# Changes to a nanobody against a CHRD domain-containing protein

The target was a CHRD domain-containing protein from Betaproteobacteria.

Target sequence: MKTTAVLSAALLALAGCATVQDKMPDWMPGSGAIKVSLTGAEEVPPVNTQASGSGSFRVGSDGTISGSVTTKGVQGTMAHIHQGAKGANGPVIVPLAQSGDTYSVPAGRKLTEAQMQALKAGNLYVNVHSDRYKGGEVRAQLTP

Starting nanobody, numbered sequentially along the chain: EVQLVESGGGLVQAGGSLRLSCVASGITISDDILAWYRQPPGNERDWVATIYGDFTEYADSVKGRFTVSRDNAKNTLYLQMNSLEPEDTATYYCWDNGRDIWGQGTLVTVSS

Co-folded model of the target and the binder:
């Protein structure tokens, strides 16, 4: 029998009144979550759009990556994590699975050691592509 | 043993064309994220192109001149390079993202 992964207790402070387990929510400081705010201005070249996105990712010490972004105002066709410095484009390294306006890391994805170093250097980004902007409409660097 | 082996490099005059091949063995590449990189003499390895399913993407310096493609029956990744410039001189490598394996490279020299 495979044991369920340890659930680190996070305090869901916003719930206040509920018996919340000790699990730390992704938005809370000290959780290890990487928060992102996706905008057209971060695209290369910059995209003039009112669309936006937000989300978070978590990367374990073994490279296991999880998380998602949700967009507003994008008719998204696909989303990815790419390796590239701010202001540069680079290759897809993690395709995201789409459900409506939410794009999630598929279960079991791992970053390589080189990609982990790129993450620590601020050289990974997430973006969401659309038919109008096939190279991406909204983007954010992953800043741990 | 898993391997990626590049071929098709050589000496070509500016304005010319080459097609590089990367043959995979020991794995099936059809569902992988695959990329071409190049390392100009004395410089770091630079991304050139990526293919994943039907999605392709190119570095700005090669967009419109290079085309990445895949033949799943031959388990082979291709890079068609047109309108070559001296700045395209480099050792070209293929890379499989999911397995983090690289080929040994093929040298392309573009003479002016």
């Amino acid at each position: 029998m495979k044991t369920t992964a340890v659930l680190s207790a996070a305090l869901l402070a916003l719930a206040g009144c509920a018996t919340v387990q000790d699990k730390m929510p992704d938005w809370m400081p000290g959780s290890g979550a990487i928060k992102v705010s996706l905008t057209g201005a971060e695209e290369v070249p910059p995209v003039n759009t009112q669309a936006s996105g937000s989300g978070s990712f978590r990367v374990g010490s073994d490279g296991t990556i999880s998380g998602s972004v949700t967009t507003k105002g994008v008719q998204g066709t696909m989303a990815h994590i790419h390796q590239g410095a701010k202001g540069a484009n680079g290759p897809v390294i993690v395709p995201l699975a789409q459900s409506g306006d939410t794009y999630s890391v598929p279960a079991g994805r791992k970053l390589t050691e080189a990609q982990m170093q790129a993450l620590k250097a601020g050289n990974l980004y997430v973006n969401v592509h659309s038919d109008r902007y096939k190279g991406g409409e909204v983007r954010a660097q992953l800043t741990p | 043993e898993v391997q990626l082996v590049e071929s098709g490099g050589g000496l070509v005059q500016a304005g010319g064309s080459l097609r590089l091949s990367c043959v995979a063995s020991g794995i099936t590449i059809s569902d992988d994220i695959l990329a071409w990189y190049r390392q100009p003499p004395g410089n770091e390895r630079d991304w050139v192109a990526t293919i994943y399913g039907d999605f392709t993407e190119y570095a700005d310096s090669v967009k419109g001149r290079f085309t990445v493609s895949r033949d799943n029956a031959k388990n082979t990744l291709y890079l068609q390079m047109n309108s070559l410039e001296p700045e395209d001189t480099a050792t070209y490598y293929c890379w499989d993202n999911g397995r983090d394996i690289w080929g040994q490279g093929t040298l392309v020299t573009v003479s002016s």

All structures and effects on binding described here were computed, not measured.

Step 1. Y52R/D100T replaced the binder's Y52 in CDR2, which rested on target P95, and D100 in CDR3, which lay against target T112. With both applied, predicted binding weakened sharply. No reliable pose emerged, so neither change could be singled out.

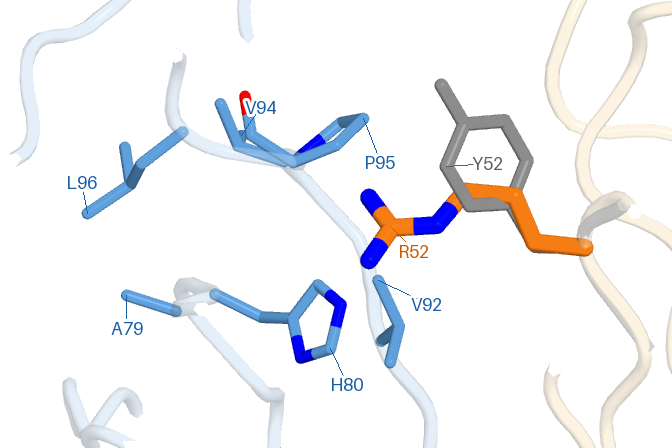
Y52R laid onto the earlier pose, with the old side chain gray, the new one orange, and target residues including H80, V92 and P95 blue. The close-ups each come from a single predicted structure, whose polar contacts are dashed; some don't hold up in repeat predictions, and the text doesn't count them.

Step 2. D100Y put an aromatic ring in place of the aspartate beside target T112. The predicted outcome was a loss of affinity. The tyrosine kept that contact and hydrogen-bonded to the target's K110 backbone, but binder W47, T50 and N97 lost their packing on target N89, P91 and I93, respectively. Accommodating the ring probably cost more than the bond returned.

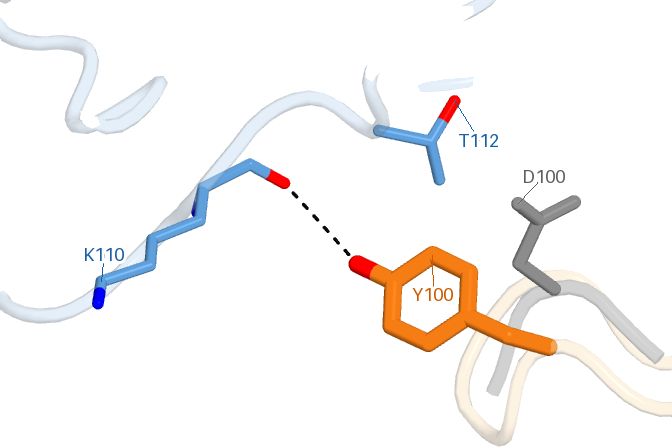
D100Y with target K110 and T112.

Step 3. Y52N/N97I changed the tyrosine on target P95 and a CDR3 asparagine that packed against target I93 and hydrogen-bonded to its backbone and to Q115. What this produced was much weaker predicted binding, without a dependable pose. An isoleucine side chain cannot make those bonds, which may have contributed.

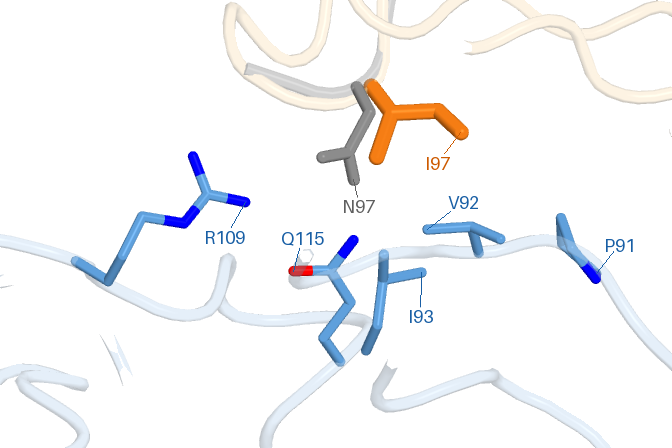
N97I overlaid on the earlier pose, near target V92, I93 and Q115.

Step 4. Y52E/F55E made two CDR2 aromatics acidic: Y52, on target P95, and F55, which covered target M78, H80, V92 and H129. If tested, it was expected to fall far behind the current lead. E52 hydrogen-bonded to target H80, while E55 retained only M78. Contacts rearranged elsewhere too, with binder Y37 gaining target P91 and binder N97 losing its bond to target Q115. Removing both rings may have sacrificed too much packing.

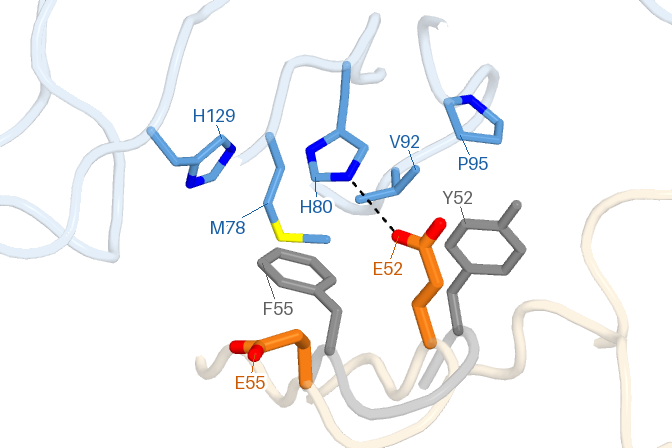
Y52E/F55E with target M78, H80, V92, P95 and H129.

Step 5. F55E/E57I replaced the same phenylalanine along with binder E57, which only grazed target H82, G90, V92 and G135. When these were applied, modelled binding became far weaker. The nanobody could not be placed with confidence, leaving no contacts to explain why.

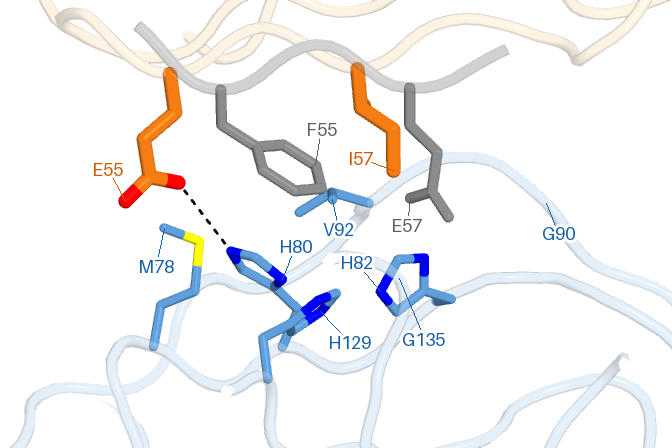
F55E/E57I among target M78, H80, H82, V92 and H129.

Step 6. I33M/F55H altered the CDR1 isoleucine lying across target V92, I93 and P95, plus the ring over target M78 and H80. The prediction was a large loss of affinity. M33 kept the isoleucine's partners, but H55 held only M78. Binder Y52 gained a hydrogen bond to target H80, while binder W47, T50 and N97 each lost packing, suggesting a poorer fit across the site.

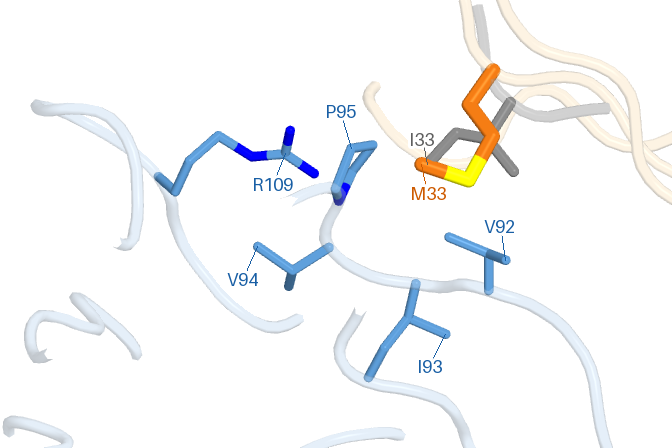
I33M against target V92, I93 and P95.

Step 7. I33M/F55Y revisited those two contact positions, now with tyrosine at 55. What came out was weaker predicted binding. Y55 reached target M78, H80 and V92 but not H129, and the same packing was lost elsewhere. Since both steps shared I33M, the milder loss favored tyrosine over histidine here, perhaps because it covered more surface.

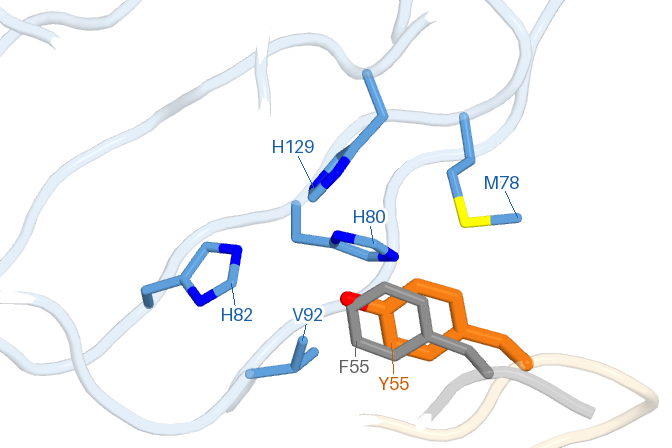
F55Y with target M78, H80, V92 and H129.

Step 8. F55I/N97R exchanged the ring on the target's M78 patch and the asparagine bonded to target I93 and Q115. In a test, it was expected to trail the current lead badly. No trustworthy pose was found; arginine may have been too long to reproduce the asparagine's close backbone contact, though F55I confounded that reading.

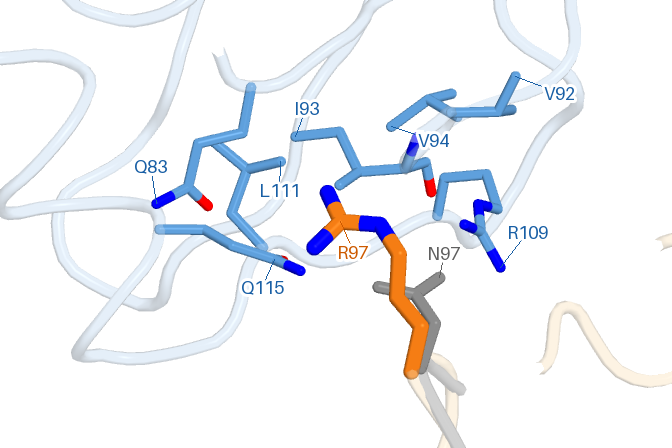
N97R superposed on the earlier pose, near target I93, R109 and Q115.

Step 9. T50F/D100S enlarged the CDR2 threonine on target P91 and shortened the aspartate on target T112. With these in place, computed binding dropped steeply and the pose became uncertain. Crowding of the target's loop by the phenyl ring was one possible cause.

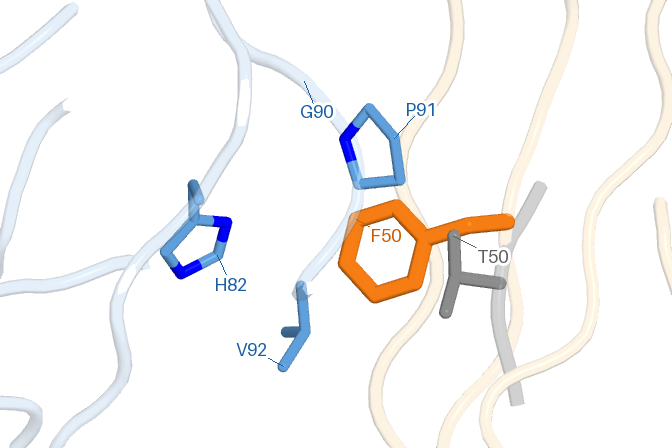
T50F beside target H82, G90, P91 and V92.

Step 10. R99H/D100T changed adjacent CDR3 residues, R99 with no steady target contact and D100 against target T112. The predicted outcome was a gain of affinity, and this became the current lead. H99 likewise found no steady partner, T100 merely brushed T112, and binder T50 loosened from target P91. The contacts did not explain the gain, and neither change could take sole credit.

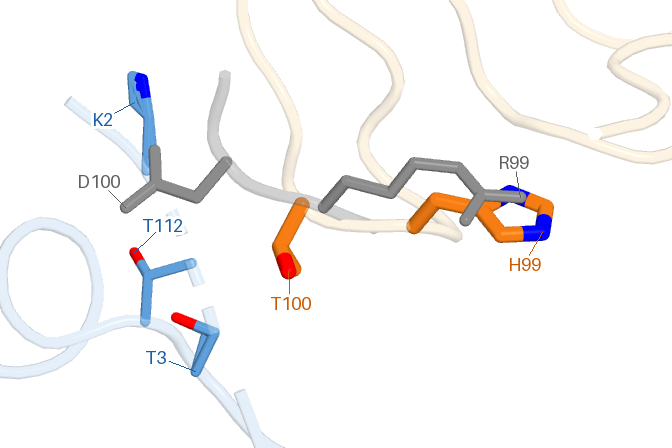
R99H/D100T with target K2, T3 and T112.

Step 11. T50I/Y52F, built on that lead, removed the hydroxyls from T50, now skimming target P91 and V92, and Y52, still on target P95. What the pair gave was far weaker predicted binding and no settled pose. Either extra bulk at 50 or the missing hydroxyls could have mattered.

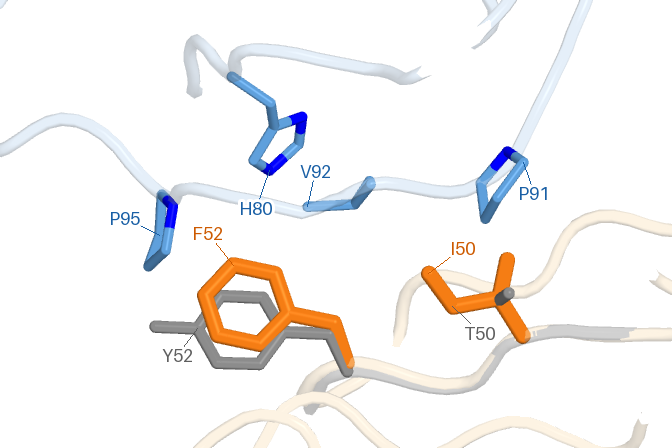
T50I/Y52F laid onto the earlier pose, with target H80, P91, V92 and P95.

Step 12. T50D/F55I replaced the threonine near target P91 and the phenylalanine spanning target M78, H80, V92 and H129. If tested, it was expected to finish far behind the current lead. There was no reliable complex to inspect, though a carboxylate would plausibly sit poorly beside proline and valine.

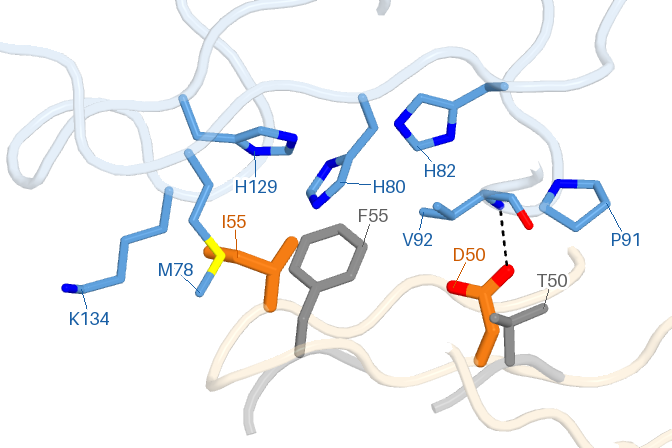
T50D/F55I with target M78, H80, P91, V92 and H129.

Step 13. F55E alone swapped the ring on that same patch for a flexible acid. When it was applied, predicted binding weakened. Glutamate stayed against target M78 but gave up H80, V92 and H129. With nothing gained elsewhere, lost packing was the likely reason.

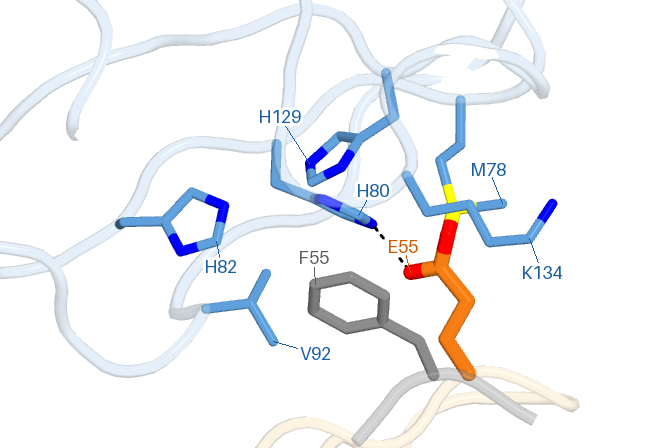
F55E near target M78, H80, V92, H129 and K134.

Step 14. Y52W/N97T enlarged the aromatic on target P95 and replaced the amide bonded to target Q115 and the I93 backbone. The computed outcome was a large loss of affinity, with no convincing pose. Threonine, although polar, may have lacked the reach for those bonds, or the indole may not have fitted.

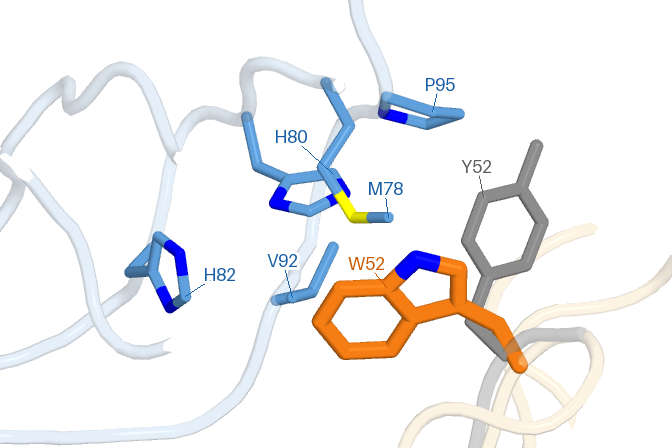
Y52W overlaid on the earlier pose, with target H80, V92 and P95.

Step 15. E57V/T100Q changed binder E57, which in the current lead hydrogen-bonded to target H82 and the V92 backbone, and T100, in glancing contact with target T112. What resulted was much weaker modelled binding and an unresolved pose. Valine's lack of a polar side chain offered one explanation, but T100Q could also have contributed.

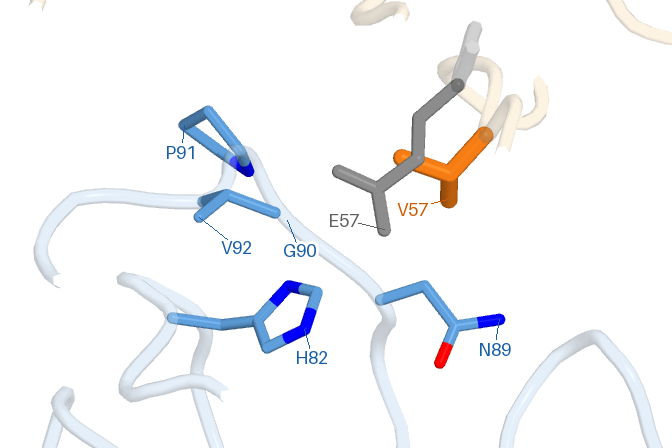
E57V beside target H82, G90 and V92.

Step 16. I29V/F55E trimmed a CDR1 isoleucine with no lasting target contact and replaced the ring over target M78, H80, V92 and H129. If tested, it was expected to come out far ahead of the current lead, and it took that place. E55 again packed only against M78, but the pose shifted, bringing binder Y37, T50 and W95 onto target P91. Only I29V separated this design from step 13, so valine made the difference in the presence of E55, perhaps by letting CDR1 settle differently. It was never tried with F55.

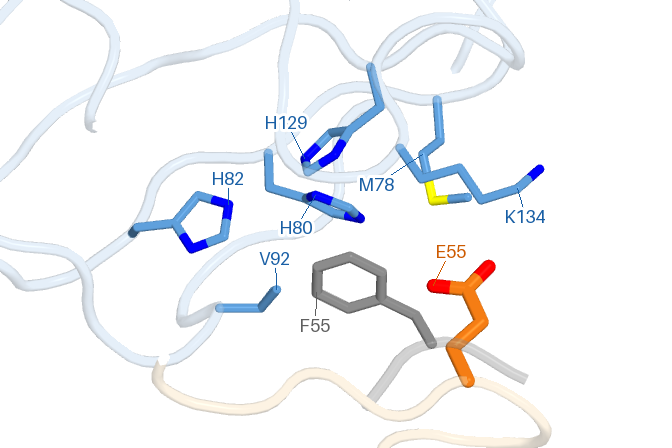
F55E with target M78, H80, H82, V92 and H129.

Step 17. T50M/G98T lengthened the threonine now seated on target P91 and gave a side chain to a CDR3 glycine at the edge of target T112. Once both were applied, predicted binding fell sharply, and no pose was secure. Methionine might have crowded the packing around P91, or branched threonine might have strained CDR3.

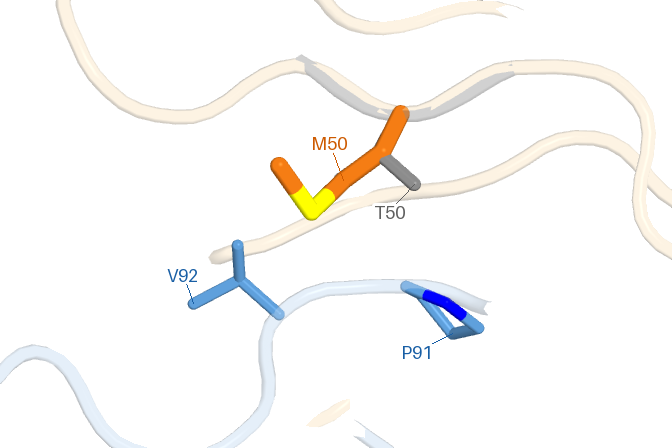
T50M superposed on the earlier pose, with target P91 and V92.

Step 18. G98Q changed only that glycine, which scarcely reached target T112. The predicted outcome was a gain of affinity, and the change was kept. Q98 made similarly faint contact, and the backbone of binder N97 lost a hydrogen bond to target Q115, so the contacts did not account for the improvement. Reduced loop flexibility was one possibility.

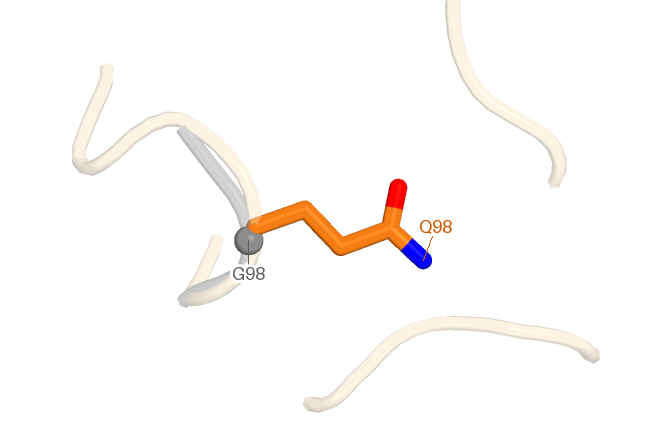
G98Q, with no target residue close enough to be drawn.

The best design overall came from step 18 and carried I29V/F55E/G98Q/R99H/D100T. It had a confidently modelled interface and was predicted to bind far better than the starting nanobody.

Final sequence: EVQLVESGGGLVQAGGSLRLSCVASGITVSDDILAWYRQPPGNERDWVATIYGDETEYADSVKGRFTVSRDNAKNTLYLQMNSLEPEDTATYYCWDNQHTIWGQGTLVTVSS

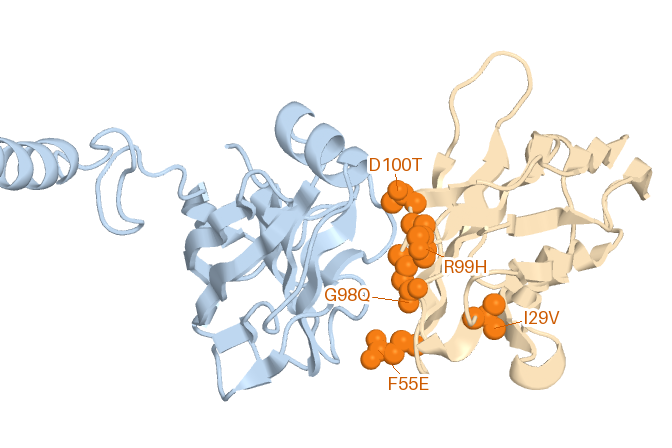
The whole final complex, with the target pale blue, the binder pale orange and side chains that differ from the start as orange spheres.

The predictions favored a binder that wrapped the target's N89 to P95 stretch in aromatic and compact side chains. Binder Y37, W47, T50 and W95 gathered around target P91, and hydrophobic I33 lay across target V92, I93 and P95. Binder Y52 packed against target H80, V92 and P95 and hydrogen-bonded to H80. In CDR3, small neutral polar residues supplied the bonds: N97 to the target's I93 backbone and Q115, and T100, in the final model, to target T112.

Binder position 55 depended on context, with phenylalanine preferred to glutamate alongside I29, but glutamate with V29 better than either. The predictions argued against tyrosine at 100 and against replacing T50, Y52, E57 or N97, although those four were only ever changed in pairs. They also rewarded changes at positions with little direct contact, such as valine at 29 and glutamine at 98, probably through the way the loops presented their contacting residues.